The starting design was a 69-residue minibinder directed at a thioredoxin domain-containing protein from Saccharomycetales yeasts. All structures and binding outcomes described here were computed by a predictive model, and none was measured.

Target sequence: MSVMPPLTRKQILIGSGLVLSTALVGARNFWWKTQTVVEPPQTTKQGNRIFLPVRFENEVDDLLLIKRPLLLNFTIRGDPYCNKVTGALQRIVAYETDKKVNMVDIEADFPETRDLVPRFGVRNVPTIVAVRKTFPVDYYVDTNLLNDPEGEPDWAKLKEFVERNADPAE

Starting binder sequence: SPDSPGGGFASVDELVSFLRRQDGPLIAEVKRRFLRLAERGAPVEEYRAEVRQLSMEQRRNVLNARIRQ

Predicted structure:
Amino acid sequence: MSVMPPLTRKQILIGSGLVLSTALVGARNFWWKTQTVVEPPQTTKQGNRIFLPVRFENEVDDLLLIKRPLLLNFTIRGDPYCNKVTGALQRIVAYETDKKVNMVDIEADFPETRDLVPRFGVRNVPTIVAVRKTFPVDYYVDTNLLNDPEGEPDWAKLKEFVERNADPAE
Amino acid sequence: SPDSPGGGFASVDELVSFLRRQDGPLIAEVKRRFLRLAERGAPVEEYRAEVRQLSMEQRRNVLNARIRQ
């Protein structure tokens, strides 16, 4: 086994950092992979973020401080109706709009998120809440899936909802 | 919690009281299943087993009923 030159030690340390970064990405990819059909991006083209799911009420507060508008997707992971809404929302925010908007899933079946429901005025799950300057300003419930859970999300209405609650492209 | 049946309820009493107040068709089967446990005086472990057997749709219907009360 050959000994590598001193610059290789710096490269080994970089490689070790890459392994650690890959492990962190891998953990996020596990969550992300259950909610999307596309390869995991670091960021979207427009800089939109899909944050890690909220499972504790206080996790949302820092996200609300970001200037970009935020979509809160109140959902149950694993429910087919909820999953179809989540997948459609994530695809639009990540890939199908040039408008500026972030999103986060709120896992509404945890006791630790219970108080977020009345705080944001949610009346059922799934519901997407548009938030500006920490206040809810708009709500979306997919009526296609409400009336036919085996059907498809209303892509056009959801995209319109996303874009009317987003900041314009630069 | 040792008294929690799961499903987002702190106790069996909370779960049973909640279900007794429900009248809608979407939750009727869930209500019947849990109220039978209550009639028998079932231990919390049987409630936990029943919660684990709920479908994802049934879990969503229970959650939405809680939100609306």
């Amino acid at each position: 086994m050959s000994v590598m030159p001193p610059l290789t030690r710096k490269q080994i340390l970089i490689g070790s950092g890459l392994v650690l970064s890959t492990a962190l990405v891998g953990a996020r990819n596990f969550w992300w992979k259950t909610q999307t059909v596309v390869e995991p991006p670091q960021t979207t083209k427009q800089g939109n973020r899909i944050f890690l799911p909220v499972r504790f009420e206080n996790e949302v507060d820092d996200l609300l401080l970001i200037k970009r508008p935020l979509l809160l997707n109140f959902t149950i992971r694993g429910d087919p109706y909820c999953n179809k809404v989540t997948g459609a929302l994530q695809r639009i925010v990540a890939y199908e709009t040039d408008k500026k908007v972030n999103m986060v899933d709120i896992e509404a079946d945890f006791p630790e998120t219970r108080d977020l429901v009345p705080r944001f005025g949610v009346r059922n799950v799934p519901t997407i809440v548009a938030v500006r300057k920490t206040f809810p300003v708009d709500y979306y419930v997919d009526t296609n899936l409400l009336n036919d859970p085996e059907g498809e999300p209303d892509w056009a209405k959801l995209k319109e909802f996303v874009e009317r609650n987003a900041d314009p492209a630069e | 919690s040792p008294d929690s049946p799961g499903g987002g309820f702190a106790s069996v009493d909370e779960l049973v009281s909640f279900l007794r107040r429900q009248d809608g068709p979407l939750i009727a089967e869930v209500k019947r299943r849990f109220l039978r446990l209550a009639e028998r005086g079932a231990p919390v472990e049987e409630y936990r087993a029943e919660v684990r057997q709920l479908s994802m749709e049934q879990r969503r219907n229970v959650l939405n009923a809680r939100i609306r009360q």

The binder laid its fourth helix across a target surface made mostly of loops. Along that helix, Met56 rested on the target's Gly78 and Asp79, while Arg60 formed a salt bridge with Asp79 and lay against Ile76 and Tyr81. Binder Leu63 met Ile76, Ala108 and Val125. Asn64 touched the target's Asn124 and Val125 and hydrogen-bonded to the Val125 backbone, and Ile67 sat against Val117 and Arg123. Target Arg114 lay near the like charge of binder Arg66 and hydrogen-bonded to the backbone of Gly8, in a binder loop.

Each trial made one edit to the incumbent, meaning the best design up to that point.

## Trial 1: I67L

I67L exchanged the binder's isoleucine, which touched target Val117 and Arg123, for its isomer. The edit was predicted to destabilize the complex greatly, and Ile67 stayed. The variant could not be placed on the target with confidence. Since the two side chains differ only in where they branch, shape probably mattered here as well as hydrophobicity.

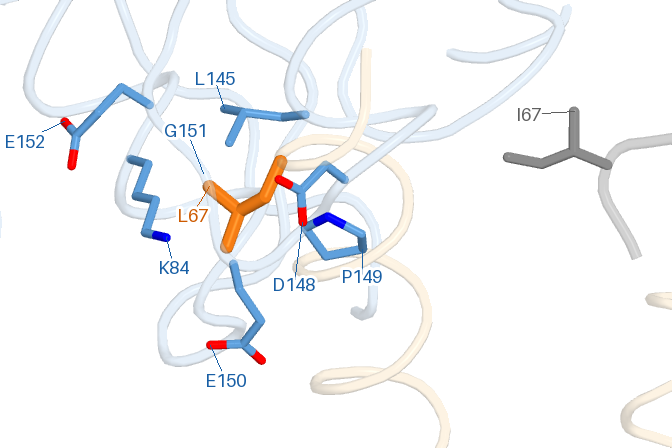
I67L, with the variant laid onto the earlier pose, showing the old side chain in gray, the new one in orange, and target residues including Lys84, Leu145 and Asp148 to Glu152 in blue. Only one of the repeated predictions is pictured each time, with dashes for its possible hydrogen bonds; the text counts only contacts that most of the models share.

## Trial 2: N64T

N64T replaced the binder asparagine that touched target Asn124 and Val125 and bonded to the latter's backbone. The computed verdict was a large loss, so the edit was dropped. No reliable pose emerged. Threonine is polar too, but its shorter, branched side chain may have been unable to reproduce the amide's hydrogen bond.

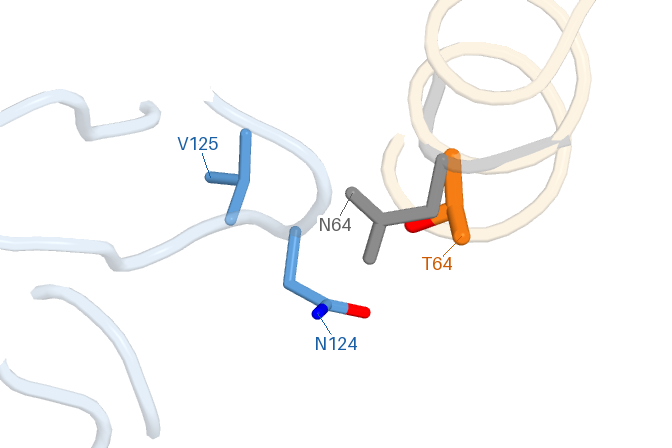
N64T beside target Asn124 and Val125.

## Trial 3: M56W

M56W put a large aromatic group where the binder's methionine had met target Gly78 and Asp79. Relative to the incumbent, predicted affinity was raised sharply, and this variant became the new incumbent. Trp56 covered the target loop from Ile76 through Arg77, Gly78 and Asp79 to Pro80. Glycine leaves the backbone exposed, and the broad, flat indole probably suited such a surface better than a slender methionine.

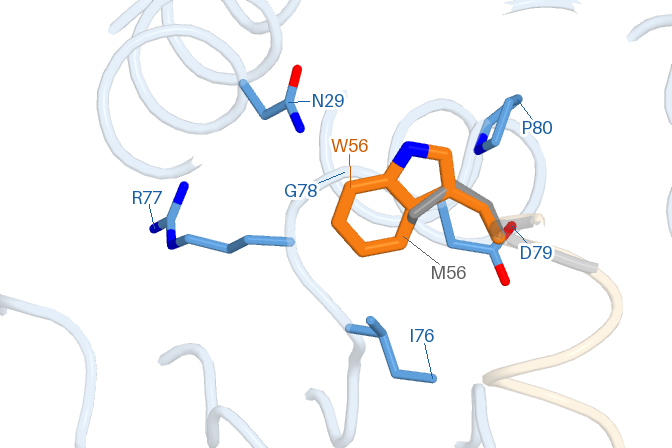
M56W, with the old binder laid onto the new pose, near target Asn29 and Ile76 to Pro80.

## Trial 4: W56Y

W56Y substituted a smaller aromatic residue for the binder tryptophan spanning target Ile76 to Pro80. The variant was modelled as a much weaker binder than the incumbent, and Trp56 was kept. Tyr56 reached only Gly78 and Asp79, just as methionine had. This suggested that the benefit lay in the breadth of the indole, which a single ring could not supply.

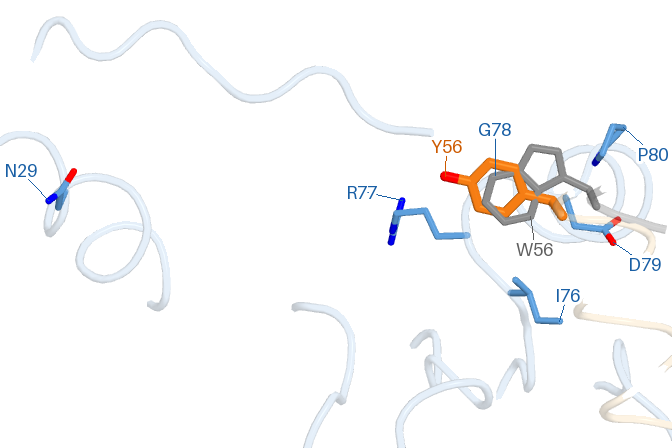
W56Y near target Asn29 and the Ile76 to Pro80 stretch.

## Trial 5: L63F

L63F enlarged the binder residue that lay against target Ile76, Ala108 and Val125. The resulting interface was expected to bind worse, and leucine remained. Phe63 kept those partners and added Asp109, but the binder shifted position. Its Arg60 now touched target Val125, and its Arg68 hydrogen-bonded to the Arg123 backbone. The ring may have been too bulky to fit without moving the helix, and the added contacts did not amount to a better interface.

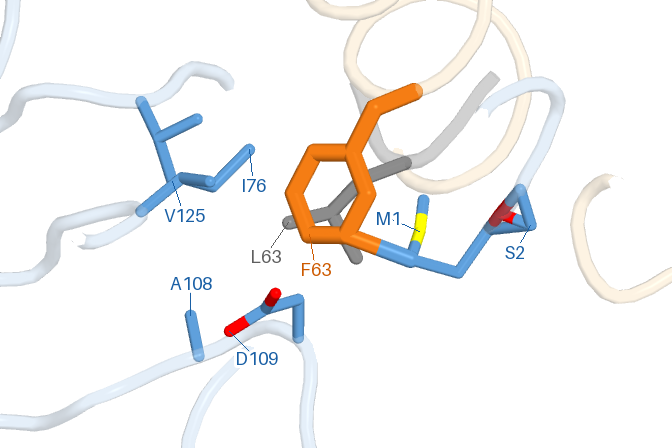
L63F with target Ile76, Ala108, Asp109 and Val125, along with Met1 and Ser2.

## Trial 6: N64H

N64H introduced an imidazole at the binder position that, in the incumbent, touched target Asn124 and bonded to the Val125 backbone. Predicted affinity decreased steeply, and the incumbent stood. His64 nevertheless preserved both interactions, and binder Arg68 gained a hydrogen bond to Asn124. The contacts therefore did not explain the result, although a ring may have fitted less comfortably than the compact amide.

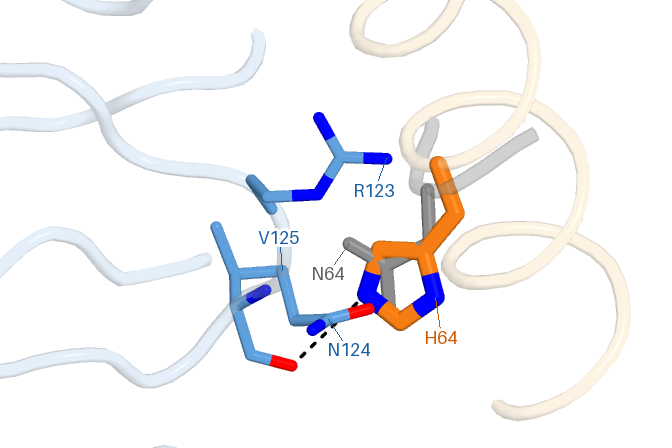
N64H beside target Arg123, Asn124 and Val125.

## Trial 7: A65L

A65L altered a residue of the binder's fourth helix that had no consistent contact with the target. The edit was predicted to stabilize the complex, and it joined Trp56 in the incumbent. Leu65 had no regular partner on the target either, so contacts could not account for the gain. An indirect effect on the packing of the binding helix was one possibility.

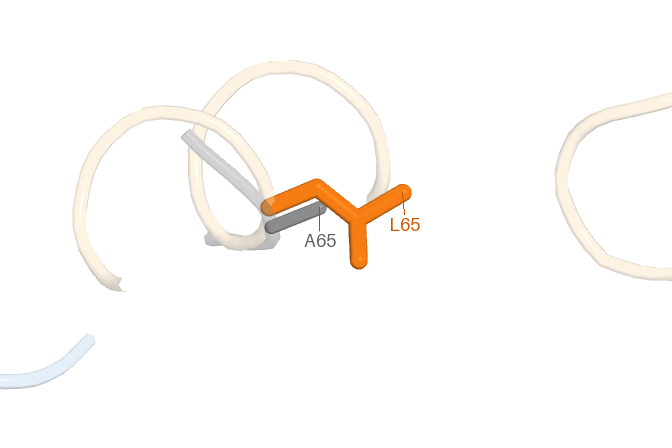
A65L, with no target residue near enough to be drawn.

## Trial 8: R60L

R60L removed the binder arginine that paired with target Asp79 and lay against Ile76 and Tyr81. The prediction came out as a heavy loss, and Arg60 was retained. The variant had no trustworthy placement on the target. Arginine offers both a long stem for packing and a charged tip, whereas leucine offers only a shorter nonpolar surface. Leaving Asp79 without its partner was a likely cause.

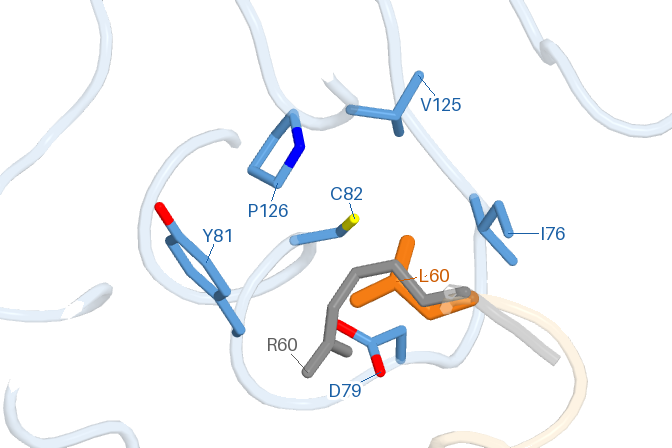
R60L among target Ile76, Asp79, Tyr81, Cys82, Val125 and Pro126.

## Trial 9: W56F

W56F returned to the binder's tryptophan, which now rested on target Ile76, Gly78, Asp79 and Pro80. Against the incumbent, computed affinity was lowered substantially, so Trp56 stayed. Phe56 held the last three partners but missed Ile76. Methionine and tyrosine had missed it too, which supported the inference that this position needed enough surface to span the loop.

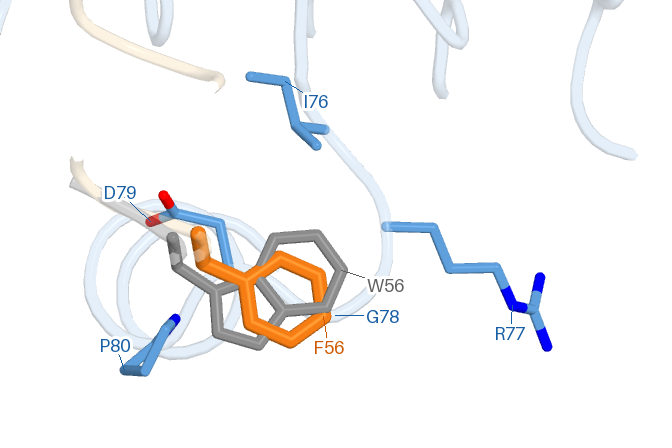
W56F against target Ile76, Arg77, Gly78, Asp79 and Pro80.

## Trial 10: I67T

I67T placed a smaller, polar side chain where the binder's isoleucine touched target Val117 and Arg123. This variant was predicted to be a far weaker binder and was set aside. Thr67 still met Val117, but traded packing against Arg123 for a hydrogen bond to its backbone. Because threonine branches at the same atom as isoleucine, the cost probably came from lost nonpolar surface, which the new bond did not repay.

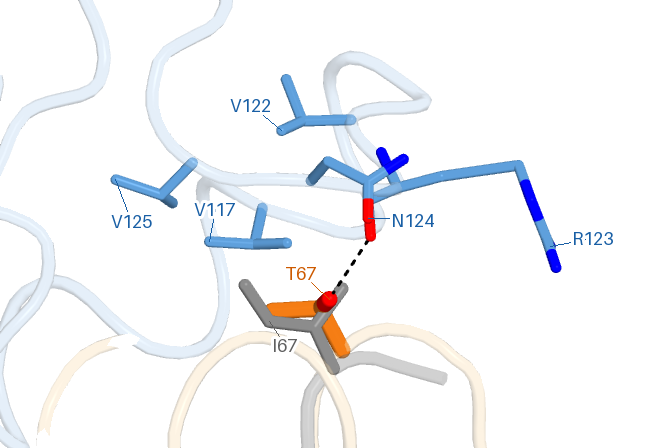
I67T with target Val117 and Val122 to Val125.

## Trial 11: N64D

N64D put a carboxylate in place of the binder amide that touched target Asn124 and bonded to the Val125 backbone. The modelled interface bound much worse, and Asn64 was kept. No dependable pose was found. Aspartate is nearly the same shape as asparagine, but it is charged and its side chain cannot donate a hydrogen bond. Taken with threonine and histidine, this suggested that the site needed both the geometry and the chemistry of the neutral amide.

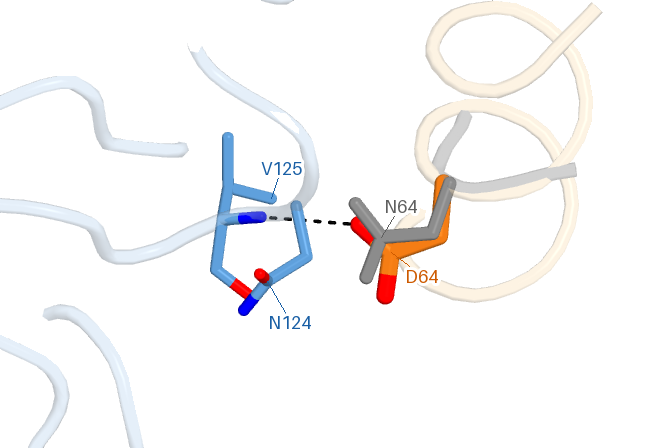
N64D next to target Asn124 and Val125.

## Trial 12: G8K

G8K added a long, positive side chain to the binder's loop, where Gly8 in the incumbent made a backbone-to-backbone hydrogen bond with target Asp109. Expected affinity decreased greatly, and glycine stayed. Lys8 lay against target Pro111, and its backbone bonded to Arg114 instead of Asp109. Binder Asn64 gained a hydrogen bond to Asn124, but binder Glu14 lost a salt bridge it had been making with Arg114. The loop probably depended on glycine's small size and conformational freedom, and positive charge near Arg114 may have added to the cost.

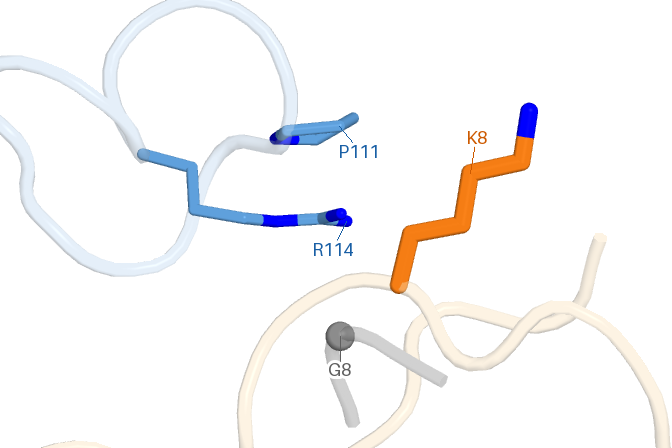
G8K, with the old binder laid onto the new pose, near target Pro111 and Arg114.

## Trial 13: E14K

E14K reversed the charge of the residue in the binder's first helix that paired with target Arg114. The edit was computed to destabilize the complex and was not carried forward. Lys14 sat close to Arg114, so an attraction had given way to a likely repulsion. The penalty was milder than for the glycine edit, suggesting that this salt bridge played a supporting role.

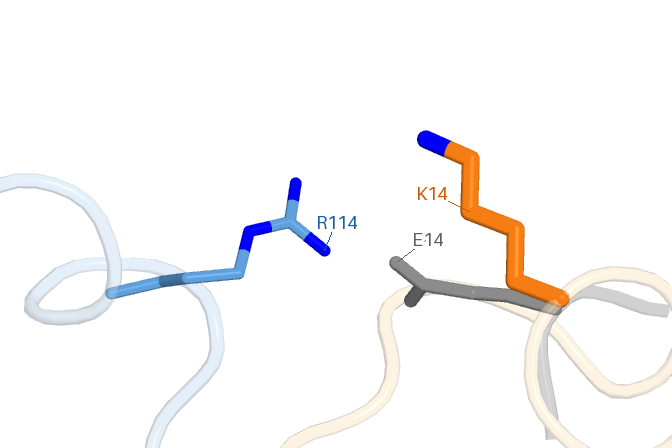
E14K near target Arg114.

## Trial 14: I67M

I67M gave the binder an unbranched side chain in place of the isoleucine touching target Val117 and Arg123. The predicted verdict was a gain, and Met67 entered the incumbent. It kept both partners and extended to Asn124 and Val125. Nearby, binder Leu63 gave up Ala108 and Val125 for Asp109, and Arg60 lost touch with Ile76. Methionine's length and flexibility probably let it follow this surface more closely than the branched isoleucine, leucine or threonine could.

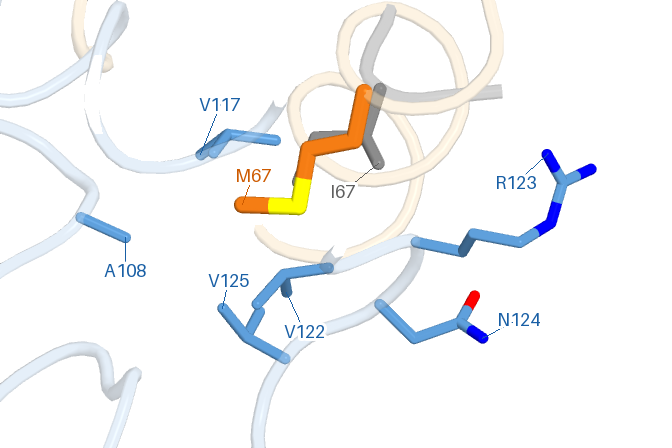
I67M with target Ala108, Val117 and Val122 to Val125.

## Trial 15: F9Y

F9Y added a hydroxyl to a phenylalanine in the binder's loop that only grazed target Pro111. Compared with the incumbent, modelled affinity was lowered, and Phe9 remained. Tyr9 made similarly faint contact with Pro111, while binder Leu63 regained Ala108 and Val125. Nothing in these contacts explained the decline.

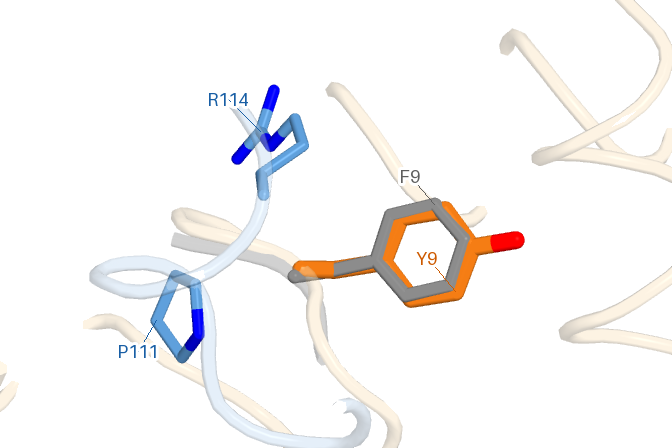
F9Y near target Pro111 and Arg114.

## Trial 16: R59S

R59S shortened an arginine on the binder's fourth helix that just brushed target Ile76. The variant was predicted to be a much weaker binder than the incumbent and was discarded. The pose moved, with Ser59 lightly touching the target's Arg9 and binder Trp56 also resting against it. Binder Leu63 lost Asp109 and recovered Ala108 and Val125. So slight an original contact hardly explained the loss, but serine favors helices less than arginine does and may have unsettled this one.

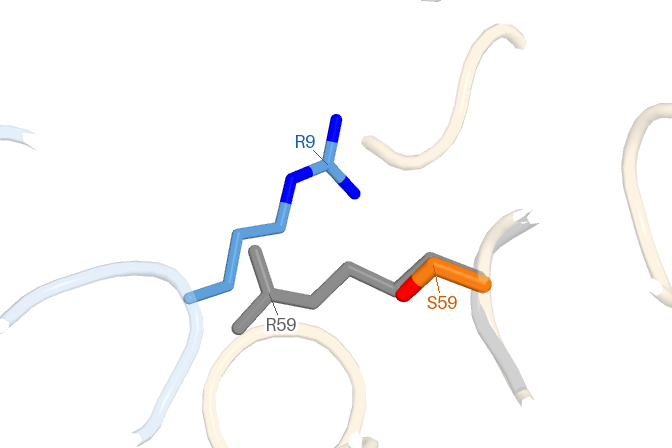
R59S, with the old binder laid onto the new pose, near target Arg9.

## The final design and the target's preferences

The best design carried M56W, A65L and I67M. It was predicted to bind far better than the starting design, and its interface was modelled with confidence.

Final binder sequence: SPDSPGGGFASVDELVSFLRRQDGPLIAEVKRRFLRLAERGAPVEEYRAEVRQLSWEQRRNVLNLRMRQ

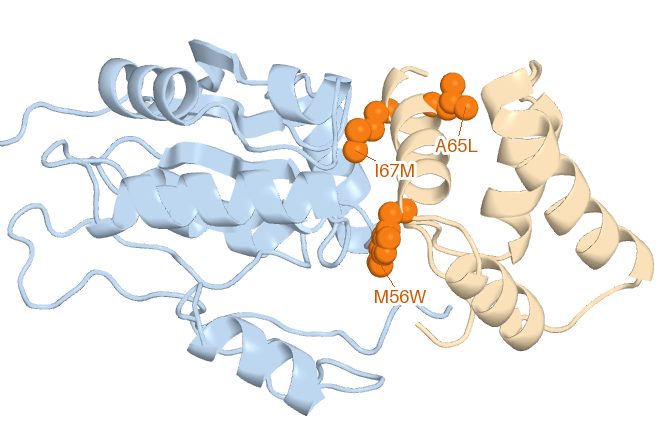
The whole final complex, with the target in pale blue, the binder in pale orange, and the side chains that differ from the start as orange spheres.

The predictions favored an interface carried by one face of the binder's fourth helix. Position 56 called for tryptophan, broad enough to span the target loop from Ile76 to Pro80, and position 60 for arginine paired with target Asp79. Leucine was preferred to phenylalanine at 63, beside target Ile76. Position 64 needed asparagine's neutral amide at the target's Val125 backbone, and position 67 did best with a flexible, nonpolar methionine against target Val117 and Arg123 to Val125.

Outside that helix, the predictions favored binder Gly8 against the target's Asp109 backbone and an acidic residue at 14 facing target Arg114. They also preferred the binder's Phe9, Arg59 and Leu65, although these made little or no contact. The changes to avoid were smaller rings at 56, loss of the charge at 60, extra bulk at 63, near substitutes for asparagine at 64, leucine or threonine at 67, and lysine at 8 or 14, close to the target's Arg114.